Designing an antibody Fv against a Bacillota eL8/eL30/eS12/Gadd45 domain protein

The target was a ribosomal protein eL8/eL30/eS12/Gadd45 domain-containing protein from Bacillota.

Target sequence: MERLNSKPHVVGLKQSGKAVRSGTAELAYIARDADMHVVFPFEKLCETKNIPIVYVNNMKELAKACRVDVPTAVAVLLTK

Starting antibody Fv, with VH and VL each numbered sequentially: VH: EVKLVESGGGLVQPGGSLRLACATSGFDFDDFGLSWVRQPPGKALEWLGFIAKEVLDFTTEYSASVKGRFTISRDNSQSSLYLQMNTLRAEDSATYYCAREHEEEPSIFDYWGQGTLVTVSA VL: DIVMTQSPSSLAVSAGEKVTMNCKSSQSLLVEFLGKNRLAWYQQKPGQSPKLLIYWGSTRYSGVPDRFTGSGSGTDFALTISSVQAEDLAVYYCKQSYSSITFGGGTKLEIK

All structures and binding effects described here were inferred by computation, and none was observed in an experiment.

The first step, VH A52->V/E101->R, lowered the binder's predicted affinity. In the starting design, VH A52 in CDR-H2 rested against target P41, while VH E101 in CDR-H3 hydrogen-bonded to target H37. The variant could not be placed reliably on the target. Both replacements were larger, so crowding against this target helix was a plausible cause, though either mutation could have been responsible.

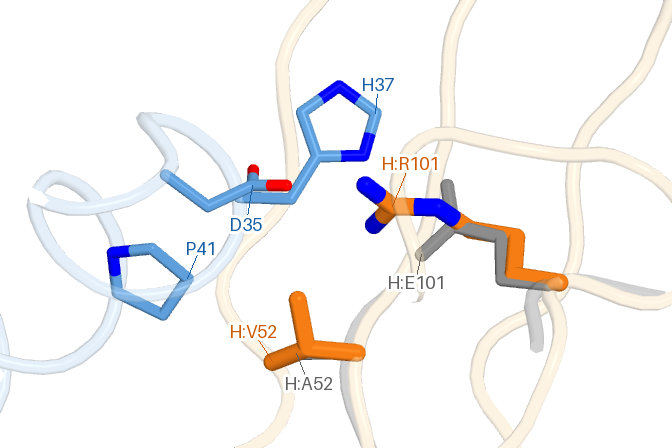
VH A52->V/E101->R laid onto the earlier pose, with old side chains gray, new ones orange, and target D35, H37 and P41 blue. These views use one predicted model apiece and draw its polar contacts as dashes; only those that persist from model to model count as bonds in the text.

Introducing VH V55->F/VL V31->L into the starting design decreased its predicted affinity. VH V55 had lain against target K14 and G17, and VL V31 in CDR-L1 against target D33. No dependable model of the new complex emerged. The compact valines may have fitted spaces where a ring or a longer branch did not.

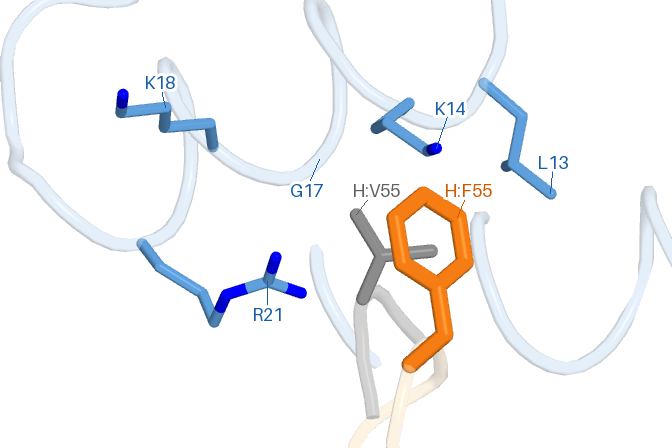
VH V55->F beside target K14, G17, K18 and R21.

VH L56->I/S107->G, compared with the starting design, was predicted to reduce affinity. VH L56 had occupied a hydrophobic patch formed by target L13, P41 and F42, and VH S107 had hydrogen-bonded to target D35. The variant's binding position was uncertain, but isoleucine branches closer to the backbone than leucine and glycine has no hydroxyl, so both interactions could have suffered.

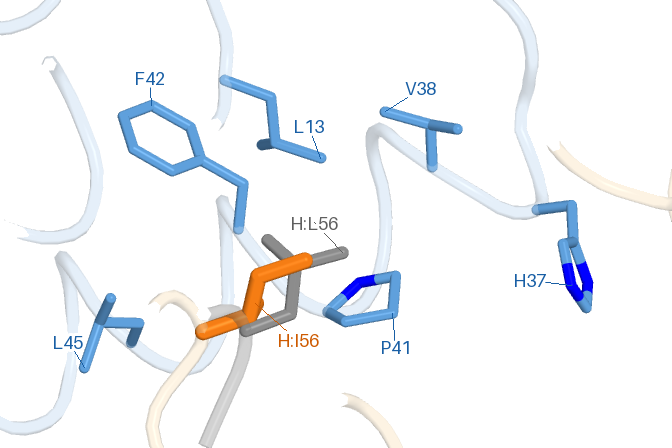
VH L56->I beside target L13, P41, F42 and L45.

The next step, VH E101->G/VL F33->S, greatly strengthened the modelled interaction and gave the best design so far. VL F33 had lain across target N58, K60 and P71. The serine stayed against target N58 and added a hydrogen bond to target D33, a good chemical match for these polar loop residues.

VH G101 gave up the glutamate's contacts with target H37, but that histidine gained a hydrogen bond from framework residue VH E61 and contact with VH P106. Removing a side chain may have let its neighbors settle around the histidine. Elsewhere, VH V55 reached target K18, while VH F50 left target P41 and VL R38 lost its bond to the backbone of target A34. Both mutations were carried forward, with their separate contributions unknown.

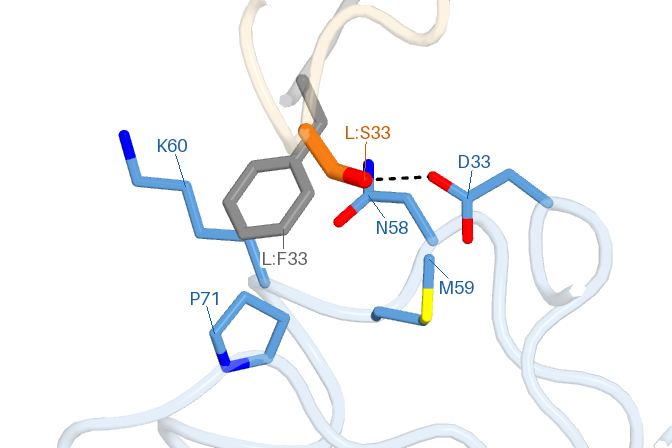
VL F33->S among target D33, N58, K60 and P71.

Once VH D31->N/L56->I was in the sequence, predicted affinity was much lower than for the best design so far. VH D31 in CDR-H1 had only grazed target K14, and the asparagine made no lasting contact. VH I56 kept target L13 and P41 but traded F42 for L45. VH D57 also lost a salt bridge to target R21, and VH E61 its bond to target H37. This second setback involving isoleucine suggested that the patch preferred leucine's shape, although the mutation was never tested alone.

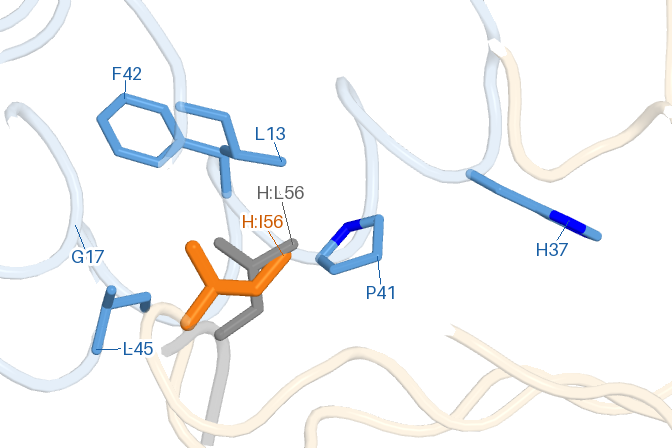
VH L56->I with target L13, P41, F42 and L45.

VH V55->I/D57->E raised the binder's computed affinity, and both mutations were kept. VH I55 retained the valine's contacts with target G17 and K18 and extended to R21. VH E57 preserved the aspartate's salt bridge to target R21, added another to target K49, and lay against target R21 and L45. Each side chain grew by one carbon without changing character, which probably improved its reach across the target's helices.

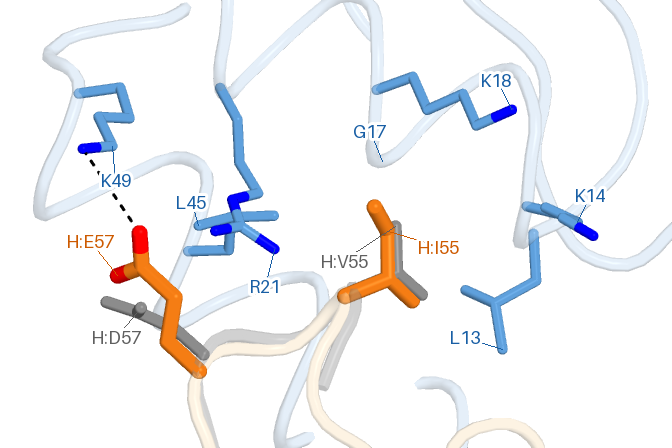
VH V55->I/D57->E facing target G17, K18, R21, L45 and K49.

Introducing VH S107->D/VL S33->F into this new best design sharply decreased its predicted affinity. VH S107 had hydrogen-bonded to target D35 and H37, and VL S33 to target D33. With no trustworthy structure for the variant, the explanation rested on chemistry: aspartate would put a negative charge beside target D35, and phenylalanine could not replace the serine's hydrogen bond.

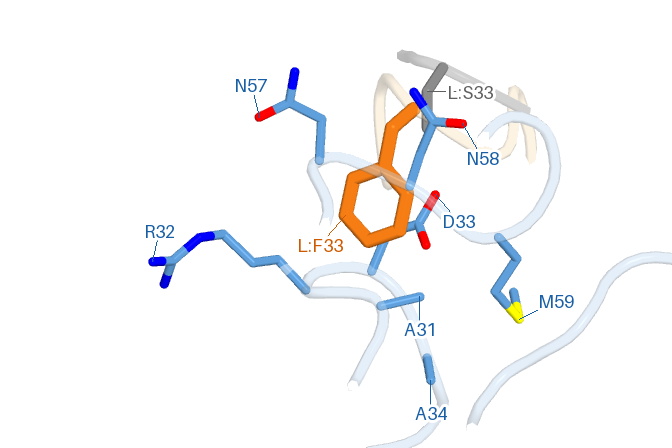
VL S33->F laid onto the earlier pose near target D33, N58 and M59.

VH L56->Y/E57->D, compared with the best design so far, was predicted to reduce affinity greatly. The tyrosine kept the leucine's partners, added target G17 and L45, and hydrogen-bonded to the backbone of target L13. The shorter VH D57 held its salt bridge to target R21 but lost target K49 and L45, and VH E54 lost its backbone hydrogen bond to target R21. The shorter reach, or strain from fitting the ring, may have outweighed the tyrosine's extra contacts.

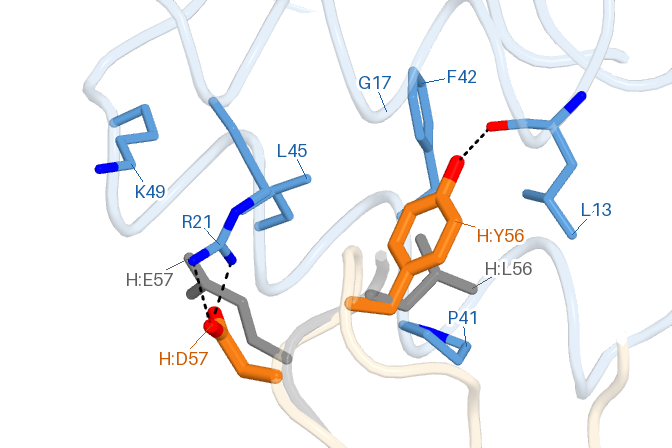
VH L56->Y/E57->D with target L13, R21, F42, L45 and K49.

The effect of VL S33->F/G57->A was to weaken the modelled interaction considerably. Phenylalanine still touched target N58, but the hydrogen bond to target D33 disappeared. VL position 57, in CDR-L2, made no consistent contact as either residue. That made the lost serine the likelier cause, without excluding an indirect effect of the alanine on loop shape.

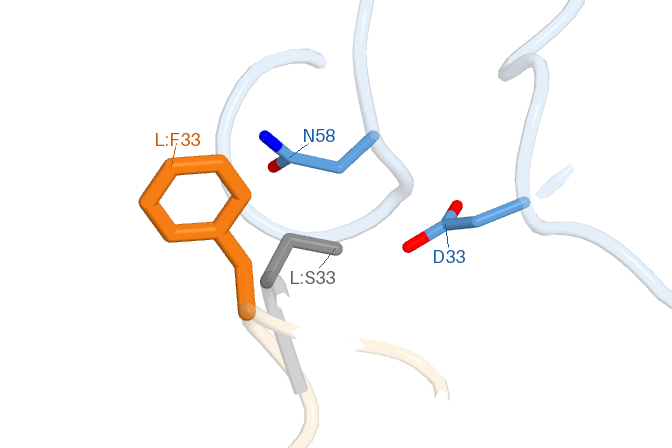
VL S33->F next to target D33 and N58.

With VH A52->L/VL S100->L in the sequence, expected affinity was far lower. VH L52 touched target H37 as well as P41, and VL L100 in CDR-L3 met target F40, whereas the serine had only brushed target M36. The binder shifted, however, separating VH W47 from target H37 and VH I55 from target G17, and breaking the bond between VH E54 and target R21. The added bulk seemed to lever the antibody out of its earlier fit.

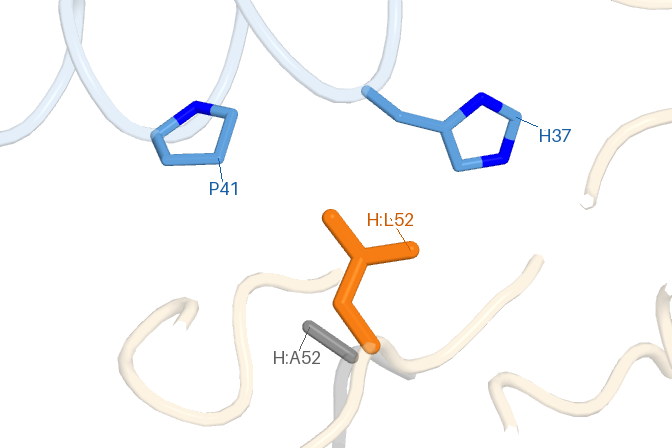
VH A52->L near target H37 and P41, with the old binder laid onto the new pose.

VH I55->R/L56->Y lowered predicted affinity by a wide margin. VH I55 had lain along target G17, K18 and R21, next to VH L56 on the hydrophobic patch. The variant had no well-defined placement. Arginine would bring positive charge toward an already basic helix, and tyrosine would need more room than leucine, so repulsion and crowding were both possible.

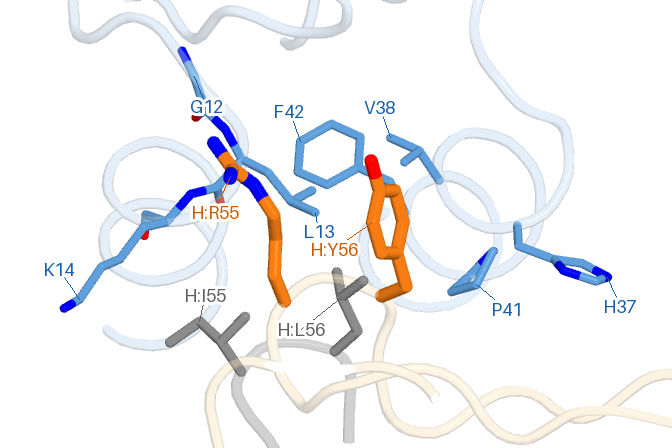
VH I55->R/L56->Y laid onto the earlier pose near target L13, K14, P41 and F42.

Introducing VH P106->L/VL I101->L decreased computed affinity for the target. VH P106 had nestled against target D35, H37 and V38. Its replacement made backbone hydrogen bonds to target D35 and H37 but left V38, and neighboring VH S107 lost its bond to target H37. VL L101 kept target M36 and added H37. Proline's rigidity may have held CDR-H3 in a shape worth more than these new contacts.

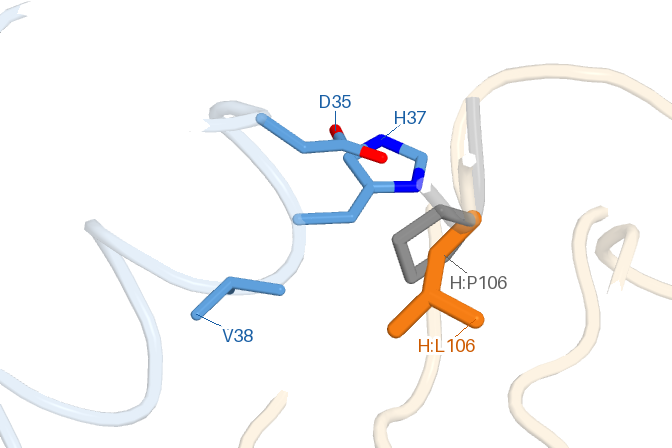
VH P106->L against target D35, H37 and V38.

VL L34->R/R38->Y, set against the best design so far, was predicted to reduce affinity severely. In CDR-L1, VL L34 had made a hydrophobic contact with target M59, and VL R38 had hydrogen-bonded to the backbone of target D33. The new contacts could not be established. Arginine would be an awkward partner for methionine, especially near target K60, and tyrosine might not reproduce the backbone bond.

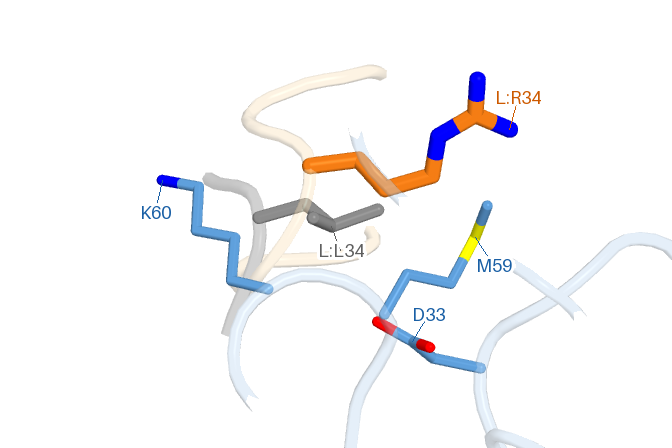
VL L34->R near target D33, M59 and K60.

The following step, VH P106->W/VL S100->G, markedly weakened the predicted interaction. Tryptophan kept target H37 and V38, reached target L13 and made a backbone hydrogen bond to target D35. VL position 100 remained at the edge of target M36. These contacts did not explain the decline, though losing the proline's constraint was again a candidate.

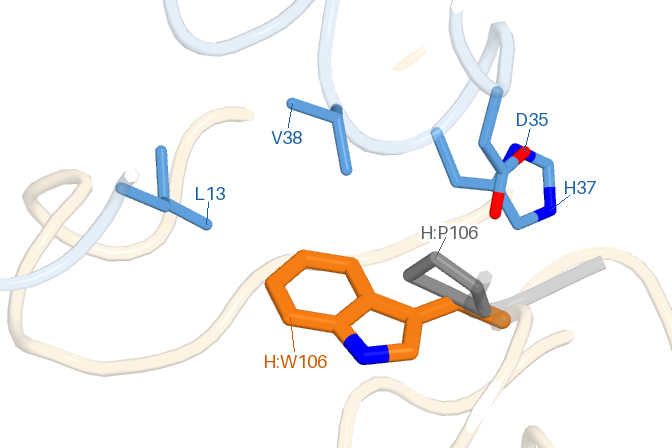
VH P106->W with target L13, D35, H37 and V38.

Once VL S33->R/S100->V was in place, computed affinity was much lower. VL S33 had bonded to target D33 and touched N58, while VL S100 had scarcely met target M36. The variant yielded no convincing bound arrangement. Arginine might look attractive opposite an aspartate, but it may have been too long for a site that suited serine, and the valine could also have contributed.

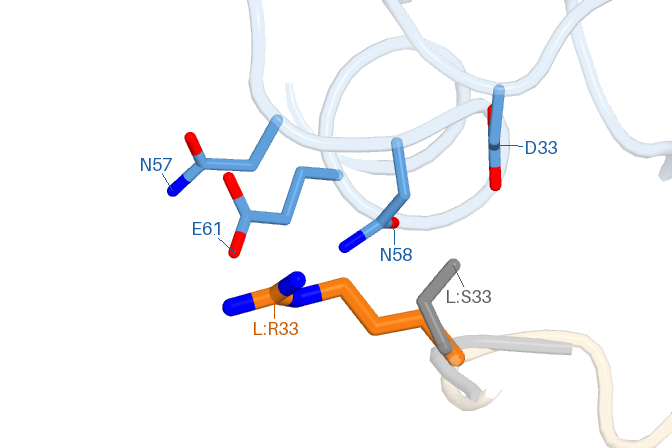
VL S33->R near target D33, N57, N58 and E61.

VH T59->W/VL S33->Y lowered the binder's expected affinity steeply. VH T59 had sat against target F40, P41 and K44, and VL S33 against target D33 and N58. How the variant would bind was unresolved. Both mutations put large rings where small side chains already reached the target, so either could have held the surfaces apart.

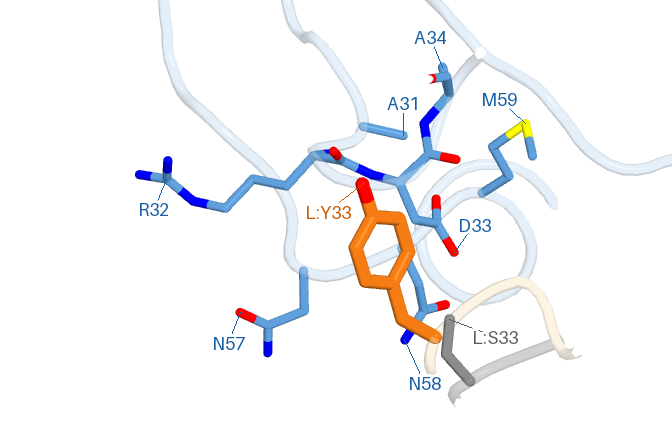
VL S33->Y laid onto the earlier pose near target D33, N58 and M59.

Introducing VH K53->I/VL Y61->F increased predicted affinity, and the pair was adopted. VH K53 had touched target L13, whereas the isoleucine lay against target K14, which also gained a salt bridge from VH D31. Removing a positive charge near that lysine plausibly made it easier to engage. The gain came despite VH E57 losing its salt bridge to target R21 and VL I101 leaving target M36. VL position 61 in CDR-L2 had no stable contact before or after, though an indirect contribution remained possible.

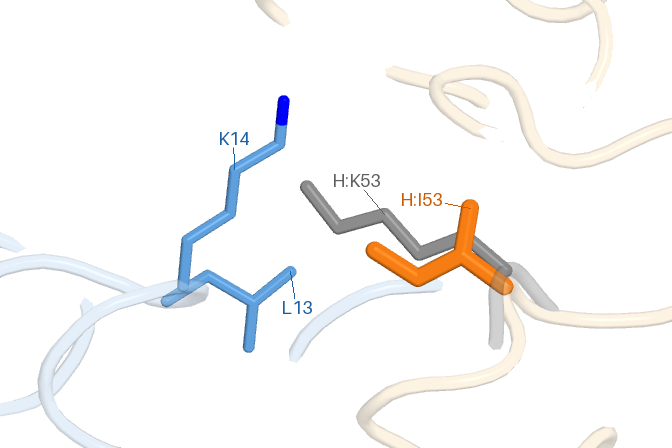
VH K53->I beside target L13 and K14.

VH D31->W/VL S33->A, compared with that new best design, was predicted to reduce affinity. Tryptophan replaced the salt bridge to target K14 with simple packing, and VH I53 lost contact with the same lysine. Lacking a hydroxyl, VL A33 only skimmed target D33, N58 and K60. Each mutation removed a polar interaction, and either loss could have accounted for the decline.

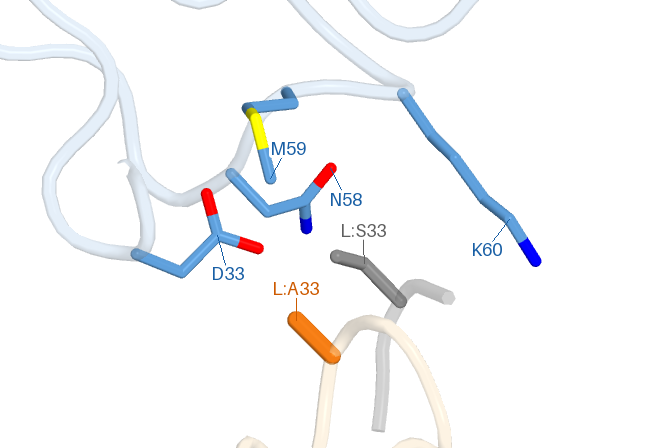
VL S33->A among target D33, N58, M59 and K60.

The best design overall carried VH K53->I/V55->I/D57->E/E101->G and VL F33->S/Y61->F. It had a confidently modelled interface and was predicted to bind far better than the starting antibody.

Final sequence: VH: EVKLVESGGGLVQPGGSLRLACATSGFDFDDFGLSWVRQPPGKALEWLGFIAIEILEFTTEYSASVKGRFTISRDNSQSSLYLQMNTLRAEDSATYYCARGHEEEPSIFDYWGQGTLVTVSA VL: DIVMTQSPSSLAVSAGEKVTMNCKSSQSLLVESLGKNRLAWYQQKPGQSPKLLIYWGSTRFSGVPDRFTGSGSGTDFALTISSVQAEDLAVYYCKQSYSSITFGGGTKLEIK

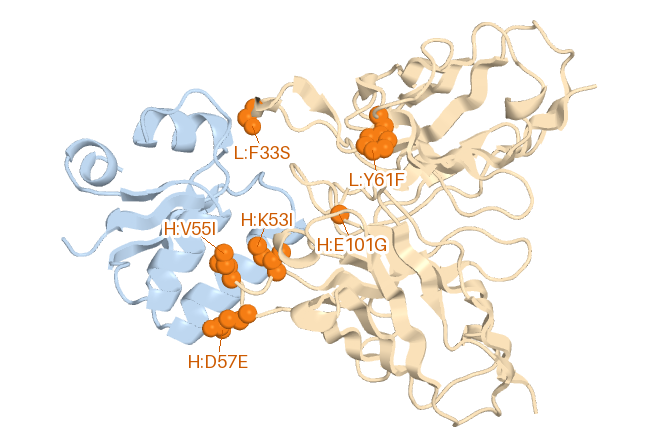
The whole final complex, with the target pale blue, the binder pale orange, and side chains that differ from the start as orange spheres.

Along the target's helices, the predictions favored moderately sized hydrophobic side chains flanked by acids. VH L56 covered target L13, P41 and F42, VH I55 lay over target G17 and K18, and VH I53 met target K14. VH D31 and E57 paired with target K14 and K49, respectively, while small VH A52 and T59 fitted beside target P41.

Around target D35 and H37, the favored arrangement used the ring of VH P106 and the hydroxyl of VH S107, with aromatic VH W47 and F50 against the histidine and glycine at VH position 101. On the target's loops, it used small, polar VL S33 and the backbone-binding VL R38 at target D33, and hydrophobic VL L34 against target M59 and P71.

Because the mutations came in pairs, these preferences remained inferences about individual positions. Taken together, the predictions argued against extra bulk at VH positions 52 and 59, replacing VH L56, VH P106 or VL S33, and adding positive charge near the basic helix or negative charge at VH position 107. They favored modest changes in size, matched charges and well-placed hydrogen bonds over large side chains that simply touched more of the target.